The target is holo-[acyl-carrier-protein] synthase from Sulfoacidibacillus.

Target sequence: MVQGVDIVEIARIARLAQRSRFLKRIYTVQELALIEGVNAARRAEILAGRFAAKEAVMKAFGSLLLNFPSNAKRQLAAVDHKARSMGVSFHEIETLSHLSGAPLLRLHGEAEQIARHYKLSRFSVSLSHTREVAIAFVILS

Starting minibinder: MPRSEFRAELRRWAARNRPRWLRSEDALEAAIRQLMDIIISLDSEEEDENVDAVFDVIDDMEEEFRRAQARRRSRSSSRSSSSSRR

Computed backbone of the complex, before any changes:
Amino acid sequence: MVQGVDIVEIARIARLAQRSRFLKRIYTVQELALIEGVNAARRAEILAGRFAAKEAVMKAFGSLLLNFPSNAKRQLAAVDHKARSMGVSFHEIETLSHLSGAPLLRLHGEAEQIARHYKLSRFSVSLSHTREVAIAFVILS
Amino acid sequence: MPRSEFRAELRRWAARNRPRWLRSEDALEAAIRQLMDIIISLDSEEEDENVDAVFDVIDDMEEEFRRAQARRRSRSSSRSSSSSRR
């Protein structure tokens, strides 16, 4: 089991999200569907929460590399920012909504391969926010 | 750092790392991820030009990667065809 948490300022994401280039590089088509027809405040909350979830997963993967003693030194020596430069893109970490409204975390591509390698098959995410910050907590087990 | 110097530093970084991020889609994505981390750290209205500079460098890297991919496919196809005709 491994876990990660991230907190992000909603206003920061809202400013960046005014750029279509930011949206396209961070969010999947299905994640962007979640903001169709919502007001600006809700849009910023949704985007910030999903961004925090992506970062939380990447932090969780970073913990796996540091806590895997047989290869930790070699992996750290091979990559400048090993945890953050494993080739996992933001699109590979996707948080959708279950019909119940609960967040549904999905991993694709390299993120999925990393999870499979470490025998992690259950992905849980919890999202919360204030007016100013969004937080995501993930458990990979 | 002054805005003009910031863009120049980004382009120097991209040039230094060109052999790595041209190697594969995974390597390109890793390099883009590092640049996206910079964008996220730029969090004020006064940083808008610097955010745009990072996106411009990312766009240039992707364009160069696409061209390199096309040259590889064209070279492979052209080399085969040229040998047959000559």

All structures and outcomes below are computed predictions, and none has been checked by experiment.

What do the swaps A30Q and I58M do to the starting binder? A30, on its second helix, grazes target S85 and G87, while I58, on its third, just reaches target R25. Predicted binding stays about the same, so the start remains the working design. Q30 hydrogen-bonds to the backbone of S85 and M58 rests against R25, but binder D43 loses a backbone hydrogen bond to target R15, which may offset those gains.

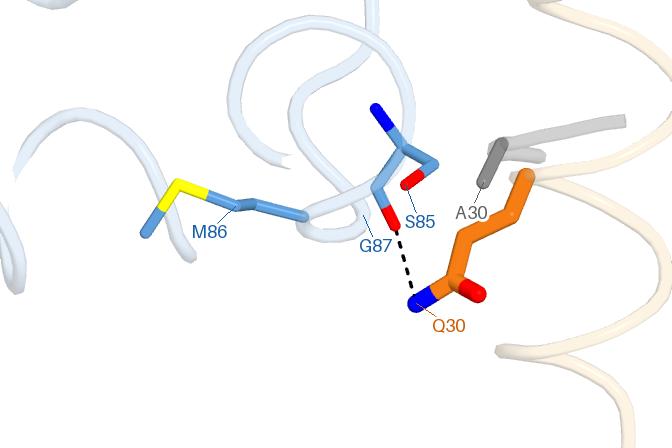
A30Q beside target S85, M86 and G87, with the old side chain gray, the new one orange and the target's residues blue. Here and below, any dashes link polar atoms that lie close in one sampled model; the description keeps to bonds found in a majority of the models.

How does the third helix take V51E and F55E? V51 lies against target L16 and R19, and F55 against target R19, R21, F22 and R25. Predicted binding is much weaker, and the swaps are dropped. The model cannot place this binder reliably. Glutamate might seem a match for so many arginines, but their stems, along with L16 and F22, probably call for a nonpolar partner.

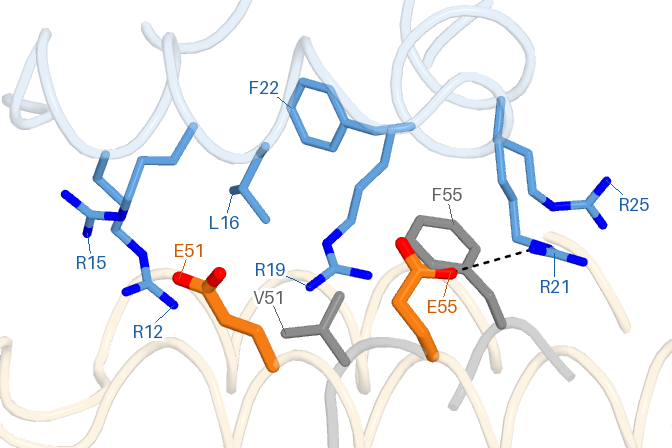
F55E and V51E with target L16, R19, R21, F22 and R25.

Do S80D, S83A and S84R in the binder's tail matter? None of these serines has a lasting contact with the target. Predicted affinity hardly moves, and the working design stands. The new residues stay clear of the target too, though binder D48 picks up a salt bridge to target R15.

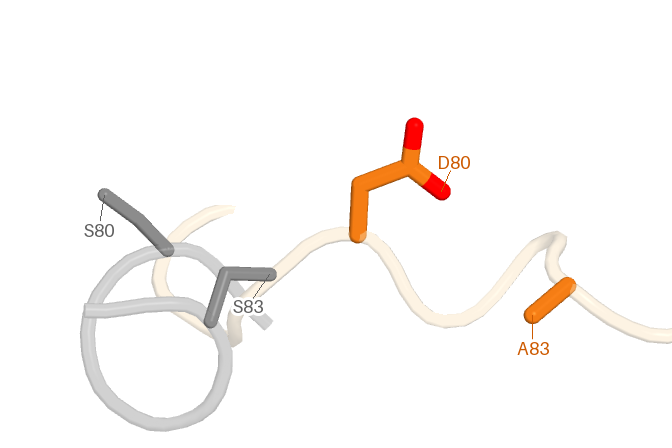
S80D and S83A, with the old binder overlaid on the new pose and no target residue close enough to draw.

What about R33H, I40M and D43T? On the second helix, R33 forms a salt bridge with target E55 and leans on target M58 and F90, while I40 touches target F51. In the following loop, D43 pairs with target R12 and bonds to R15 through the backbone. The modelled interaction is essentially unchanged, and nothing is kept. H33 still meets M58 and F90, and M40 reaches target L16 as well as F51. The salt bridges at 33 and 43 vanish while others appear elsewhere, so this looks like an even trade.

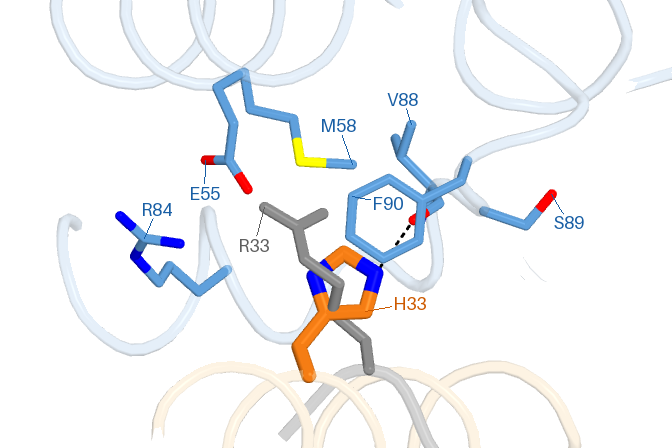
R33H among target E55, M58, V88 and F90.

What comes of E29V, I58M and S78P? E29, on the second helix, brushes target S89, I58 brushes target R25, and S78 is free in the tail. Predicted binding is stronger, and this becomes the working design. V29 settles against target G87 and S89, binder A30 now meets target M86, and M58 lies along R25. A small nonpolar side chain plausibly fits this stretch better than a charged one. I58M also appeared in a neutral design, which points toward E29V without isolating it.

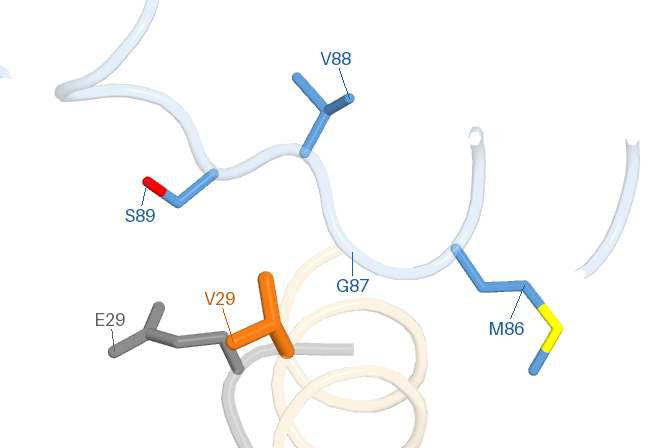
E29V next to target M86, G87, V88 and S89.

How do I40V, D43G and E62K play out? I40 sits on target F51, D43 now only skims target R12, and E62, on the third helix, pairs with target R25. The swaps are expected to hurt badly and are discarded. No reliable pose emerges. Valine offers F51 less surface, glycine may loosen the loop, and lysine puts a positive charge where R25 had an acidic partner. Any of these could contribute.

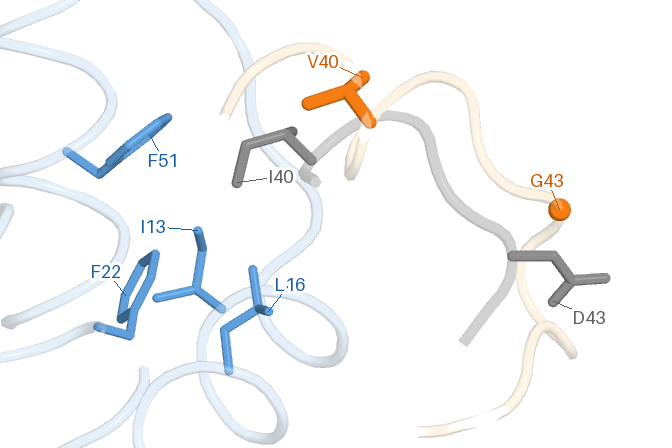
I40V and D43G, overlaid on the working design's pose, with target I13, L16, F22 and F51.

Next, what do A30P and D48N do? A30 touches target M86 and shares a backbone hydrogen bond with it. D48, on the third helix, holds target R19 by a salt bridge and a backbone hydrogen bond. Predicted affinity is about level, so neither swap is carried forward. P30 gives up its hydrogen bond but lies against target S85 and M86. N48 still hydrogen-bonds to R19, which may make up for the missing charge.

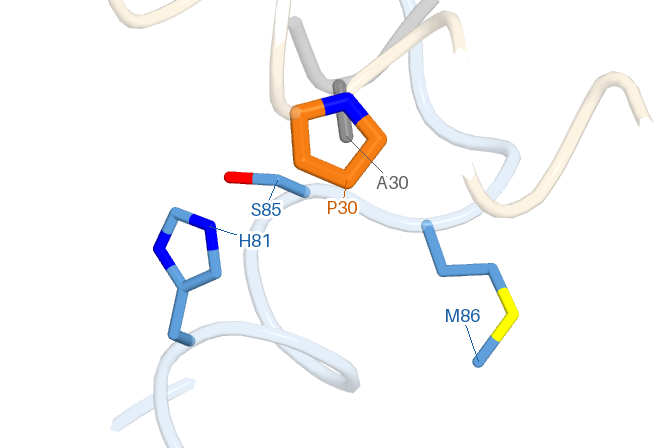
A30P near target H81, S85 and M86.

What is the effect of A27I, I40V and F55W? A27, on the second helix, has no stable contact, I40 rests on target F51, and F55 spans target R19, R21, F22 and R25. Predicted affinity is far lower, and the design is set aside. I27 finds target V79 and V40 touches target L16 and F51, but W55 no longer reaches R19. Binder D48 and V51 lose R19 too, suggesting that the larger ring may shift the third helix away from that arginine.

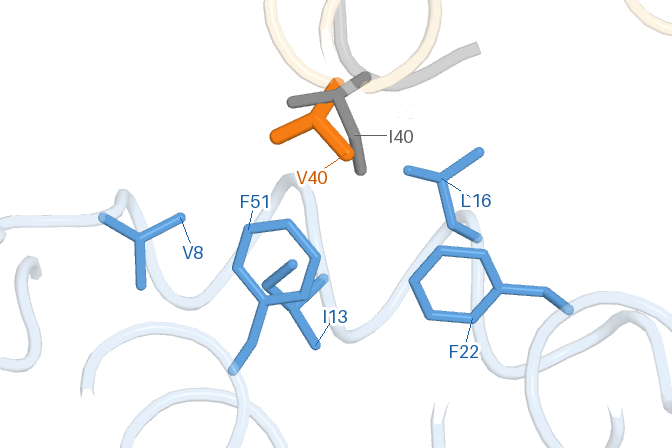
I40V among target V8, I13, L16, F22 and F51.

Where do R33K, F55H and D59S lead? R33 lies on target M58 and F90 and bonds to the backbone of target S85. F55 covers target F22 and the nearby arginines, and D59, a turn along, pairs with target R21 and R25. The modelled interaction gets much weaker, so the working design stays. The binder's position is too uncertain to read contacts from. A smaller, more polar ring and a missing acid probably undermine the same patch of target.

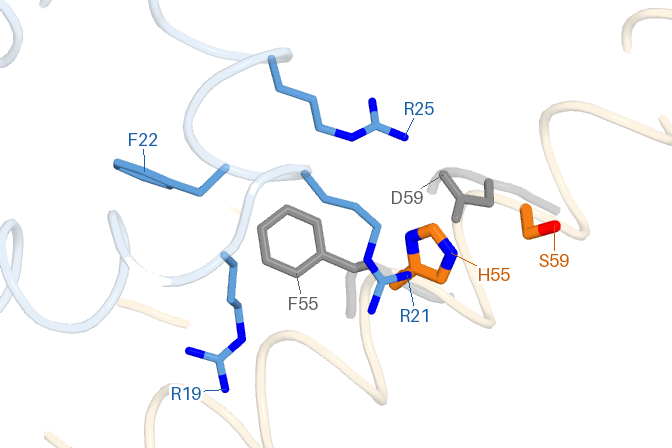
F55H and D59S, overlaid on the working design's pose, with target R19, R21, F22 and R25.

What happens with P2T and D48E? P2, at the binder's N-terminus, makes no steady contact, and D48 is tied to target R19. This pair is expected to enhance affinity, and both swaps join the working design. E48 keeps R19 and adds salt bridges to target R12 and R15, while binder D43 comes to rest against R12. Glutamate carries the same charge on a longer arm, which likely lets it reach further into the arginine cluster. T2 remains off the interface, making D48E the more plausible cause.

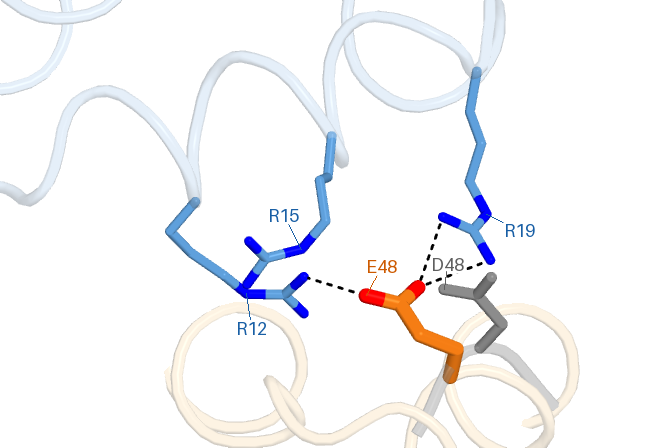
D48E with target R12, R15 and R19.

How about D26R, A30Q and S76G? D26, on the second helix, touches target M86 and G87, bonds backbone to backbone with G87, and sits near the like charge of target E110. A30 lightly touches target S85 and G87, and S76 has no steady partner. Predicted binding is much as before, and the swaps are left behind. R26 forms a salt bridge with E110, and Q30 meets M86 and G87. Position 26 loses its former hold on that loop, however, and binder E48 lets go of target R12, perhaps cancelling the benefit.

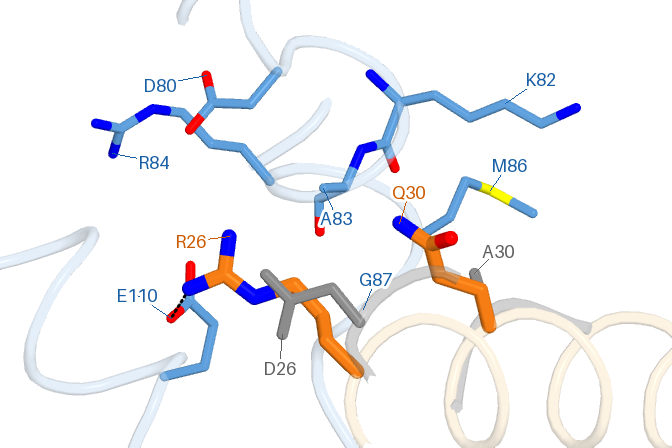
D26R and A30Q near target M86, G87 and E110.

What follows from R33E, F55Y and M58F? R33 rests on target M58 and F90 and bonds to the backbone of target V88. F55 contacts target R21, F22 and R25, and the binder's own M58 also lies on R25. Predicted binding weakens sharply, and all are dropped. The model finds no trustworthy pose. An acid at 33 could repel target E55, and the bulkier side chains at 55 and 58 could crowd R25.

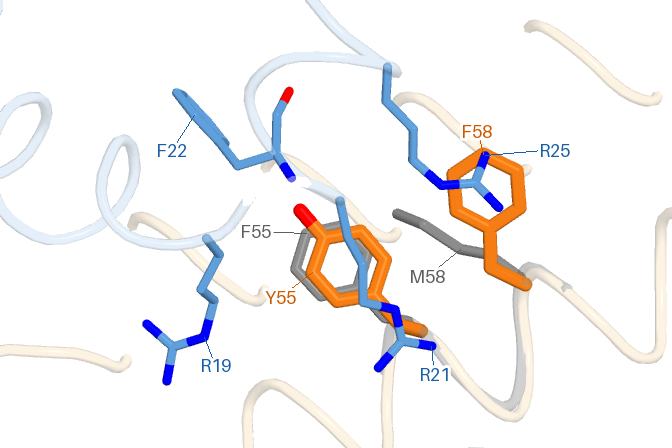
F55Y and M58F, overlaid on the working design's pose, with target R19, R21, F22 and R25.

What do L42F, F55S and D56E bring? L42, in the loop between the binding helices, makes a backbone hydrogen bond to target R12. F55 sits on target R21, F22 and R25, and D56 pairs with R21. They are expected to reduce affinity greatly and are not kept. F42 only grazes R12, S55 only grazes R25, and E56 has no stable partner. Binder I39 and D43 also lose backbone bonds. Serine is probably too small to replace the ring, and a longer acid does not preserve the salt bridge here.

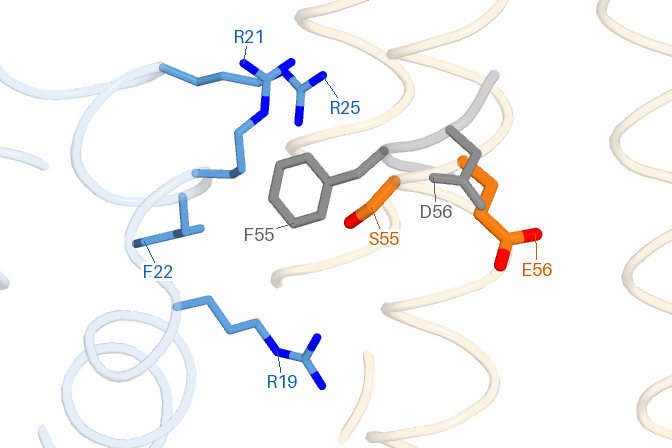
F55S and D56E with target R19, R21, F22 and R25.

How does the binder respond to M36Y, F55V and D56Q? M36, on the second helix, nestles among target F22, R25, I26 and F90. F55 also touches F22, and D56 pairs with target R21. Predicted affinity falls steeply, leaving the working design in place. No dependable pose results. Tyrosine may be too bulky for the site that methionine fills, while valine covers less than phenylalanine and glutamine lacks the charge that R21 attracts.

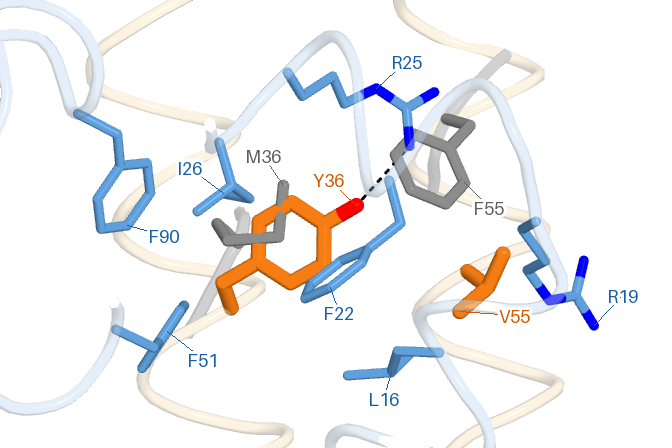
M36Y and F55V with target F22, R25, I26 and F90.

What if D26R, I40M and S84R come together? D26 lies against target M86 and G87, close to the acidic target E110. I40 touches target F51 and makes a backbone bond to target R12, and S84 is out in the tail. Predicted affinity is higher, and this is the new working design. R26 pairs with target E92, bonds to the backbone of G87 and rests on E110. M40 spans target L16 and F51, and binder E45 now meets target R15. Better charge matching and a fuller hydrophobic contact are plausible reasons, but each swap has appeared in a neutral design, so the gain may depend on the combination.

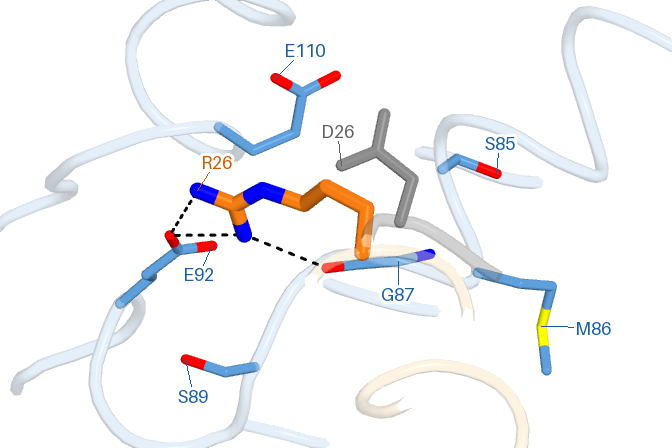
D26R among target G87, E92 and E110.

How do I32S, L42M and D56W fare? I32, on the second helix, just touches target R25, L42 bonds through the backbone to target R12, and D56 pairs with target R21. The modelled interaction gets weaker, and the swaps are discarded. M42 keeps its bond, but S32 loses contact and W56 merely brushes R21. Binder E47 gains salt bridges to target R12 and R15, while binder D43, E45 and E48 lose contacts. The missing acid beside R21 is a likely part of the cost.

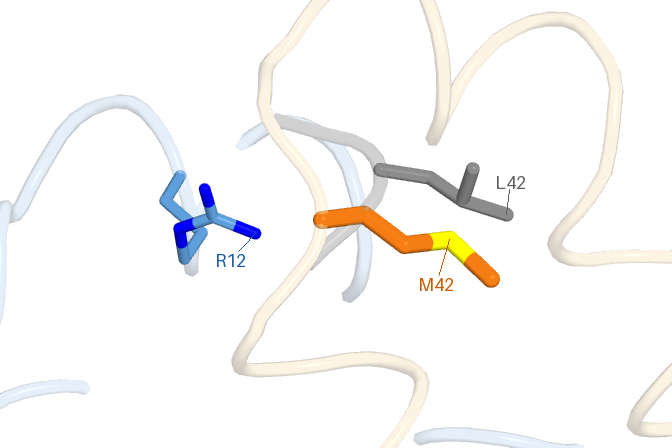
L42M beside target R12.

What is the result of R33H with F55A? R33 lies on target M58 and F90 and bonds to the backbone of target V88, and F55 covers target R19, R21, F22 and R25. Predicted binding is weaker, so the working design holds. H33 preserves the arginine's contacts, whereas A55 touches only R21, and binder R26 and M40 lose contacts too. Since R33H appeared in a neutral design, the lost ring is the likelier cause. The contacts do not explain why the drop is milder than in other designs altering F55.

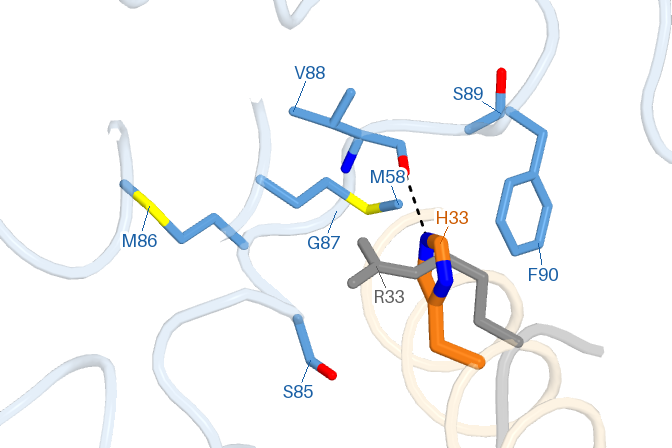
R33H with target M58, V88 and F90.

What do R33K, E45R and D59F change? R33 meets target M58, V88 and F90. On the third helix, E45 leans on target R15, and D59 pairs with target R21 and R25. These swaps are expected to hurt, and none is kept. K33 stays on M58 and F90 and gains a salt bridge to target E55. R45 and F59 make no lasting contact, though, and binder F55 slips off R25. Taking acids away from so positive a surface probably accounts for the loss.

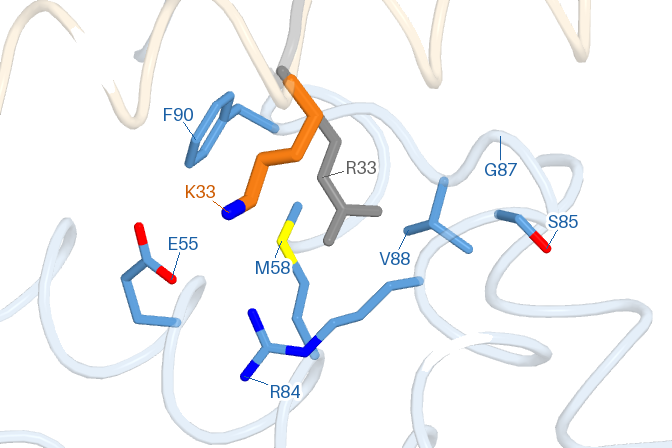
R33K with target E55, M58, V88 and F90.

The best design overall carries P2T, D26R, E29V, I40M, D48E, I58M, S78P and S84R. Its modelled interface is confident, and its predicted binding is much stronger than the starting binder's.

Final sequence: MTRSEFRAELRRWAARNRPRWLRSERALVAAIRQLMDIIMSLDSEEEEENVDAVFDVMDDMEEEFRRAQARRRSRSSPRSSSSRRR

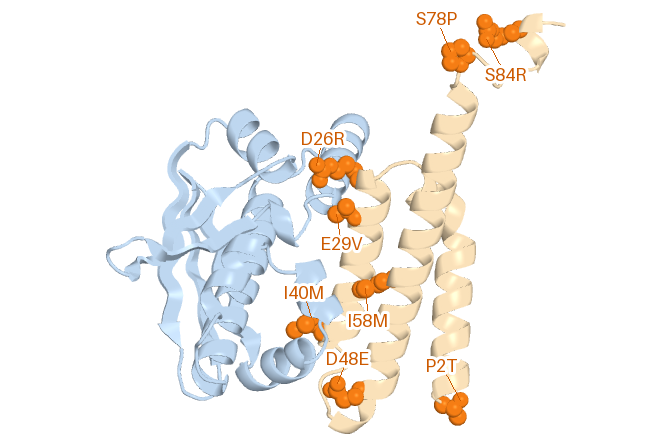
The whole final complex, with the target pale blue, the binder pale orange and side chains that differ from the start as orange spheres.

For this target, the predictions favor a hydrophobic center bordered by acids. The center has binder M36 against target F22, I26 and F90, binder I39 and M40 at target L16, with M40 also reaching F51, and binder F55 across target F22 and the neighboring arginines. Binder V51 and M58 add nonpolar contact with target R19 and R25. Around these, binder E48, D52, D56, D59 and E62 meet the charges of target R15, R19, R21 and R25, with glutamate's reach apparently useful at 48.

Further along the second helix, the predictions favor a small nonpolar residue at 29 against target G87 and S89, and arginine or histidine at 33 to cover target M58 and F90. Arginine at 26 can suit target E92 and E110, depending on the accompanying swaps. The binder's ends make no steady contact at the positions tried.

The main thing to avoid is replacing F55, since every design that did so had weaker predicted binding, although always alongside other swaps. With the same caveat, the predictions disfavor valine at 40, tyrosine at 36, and giving up the acids at 56, 59 and 62.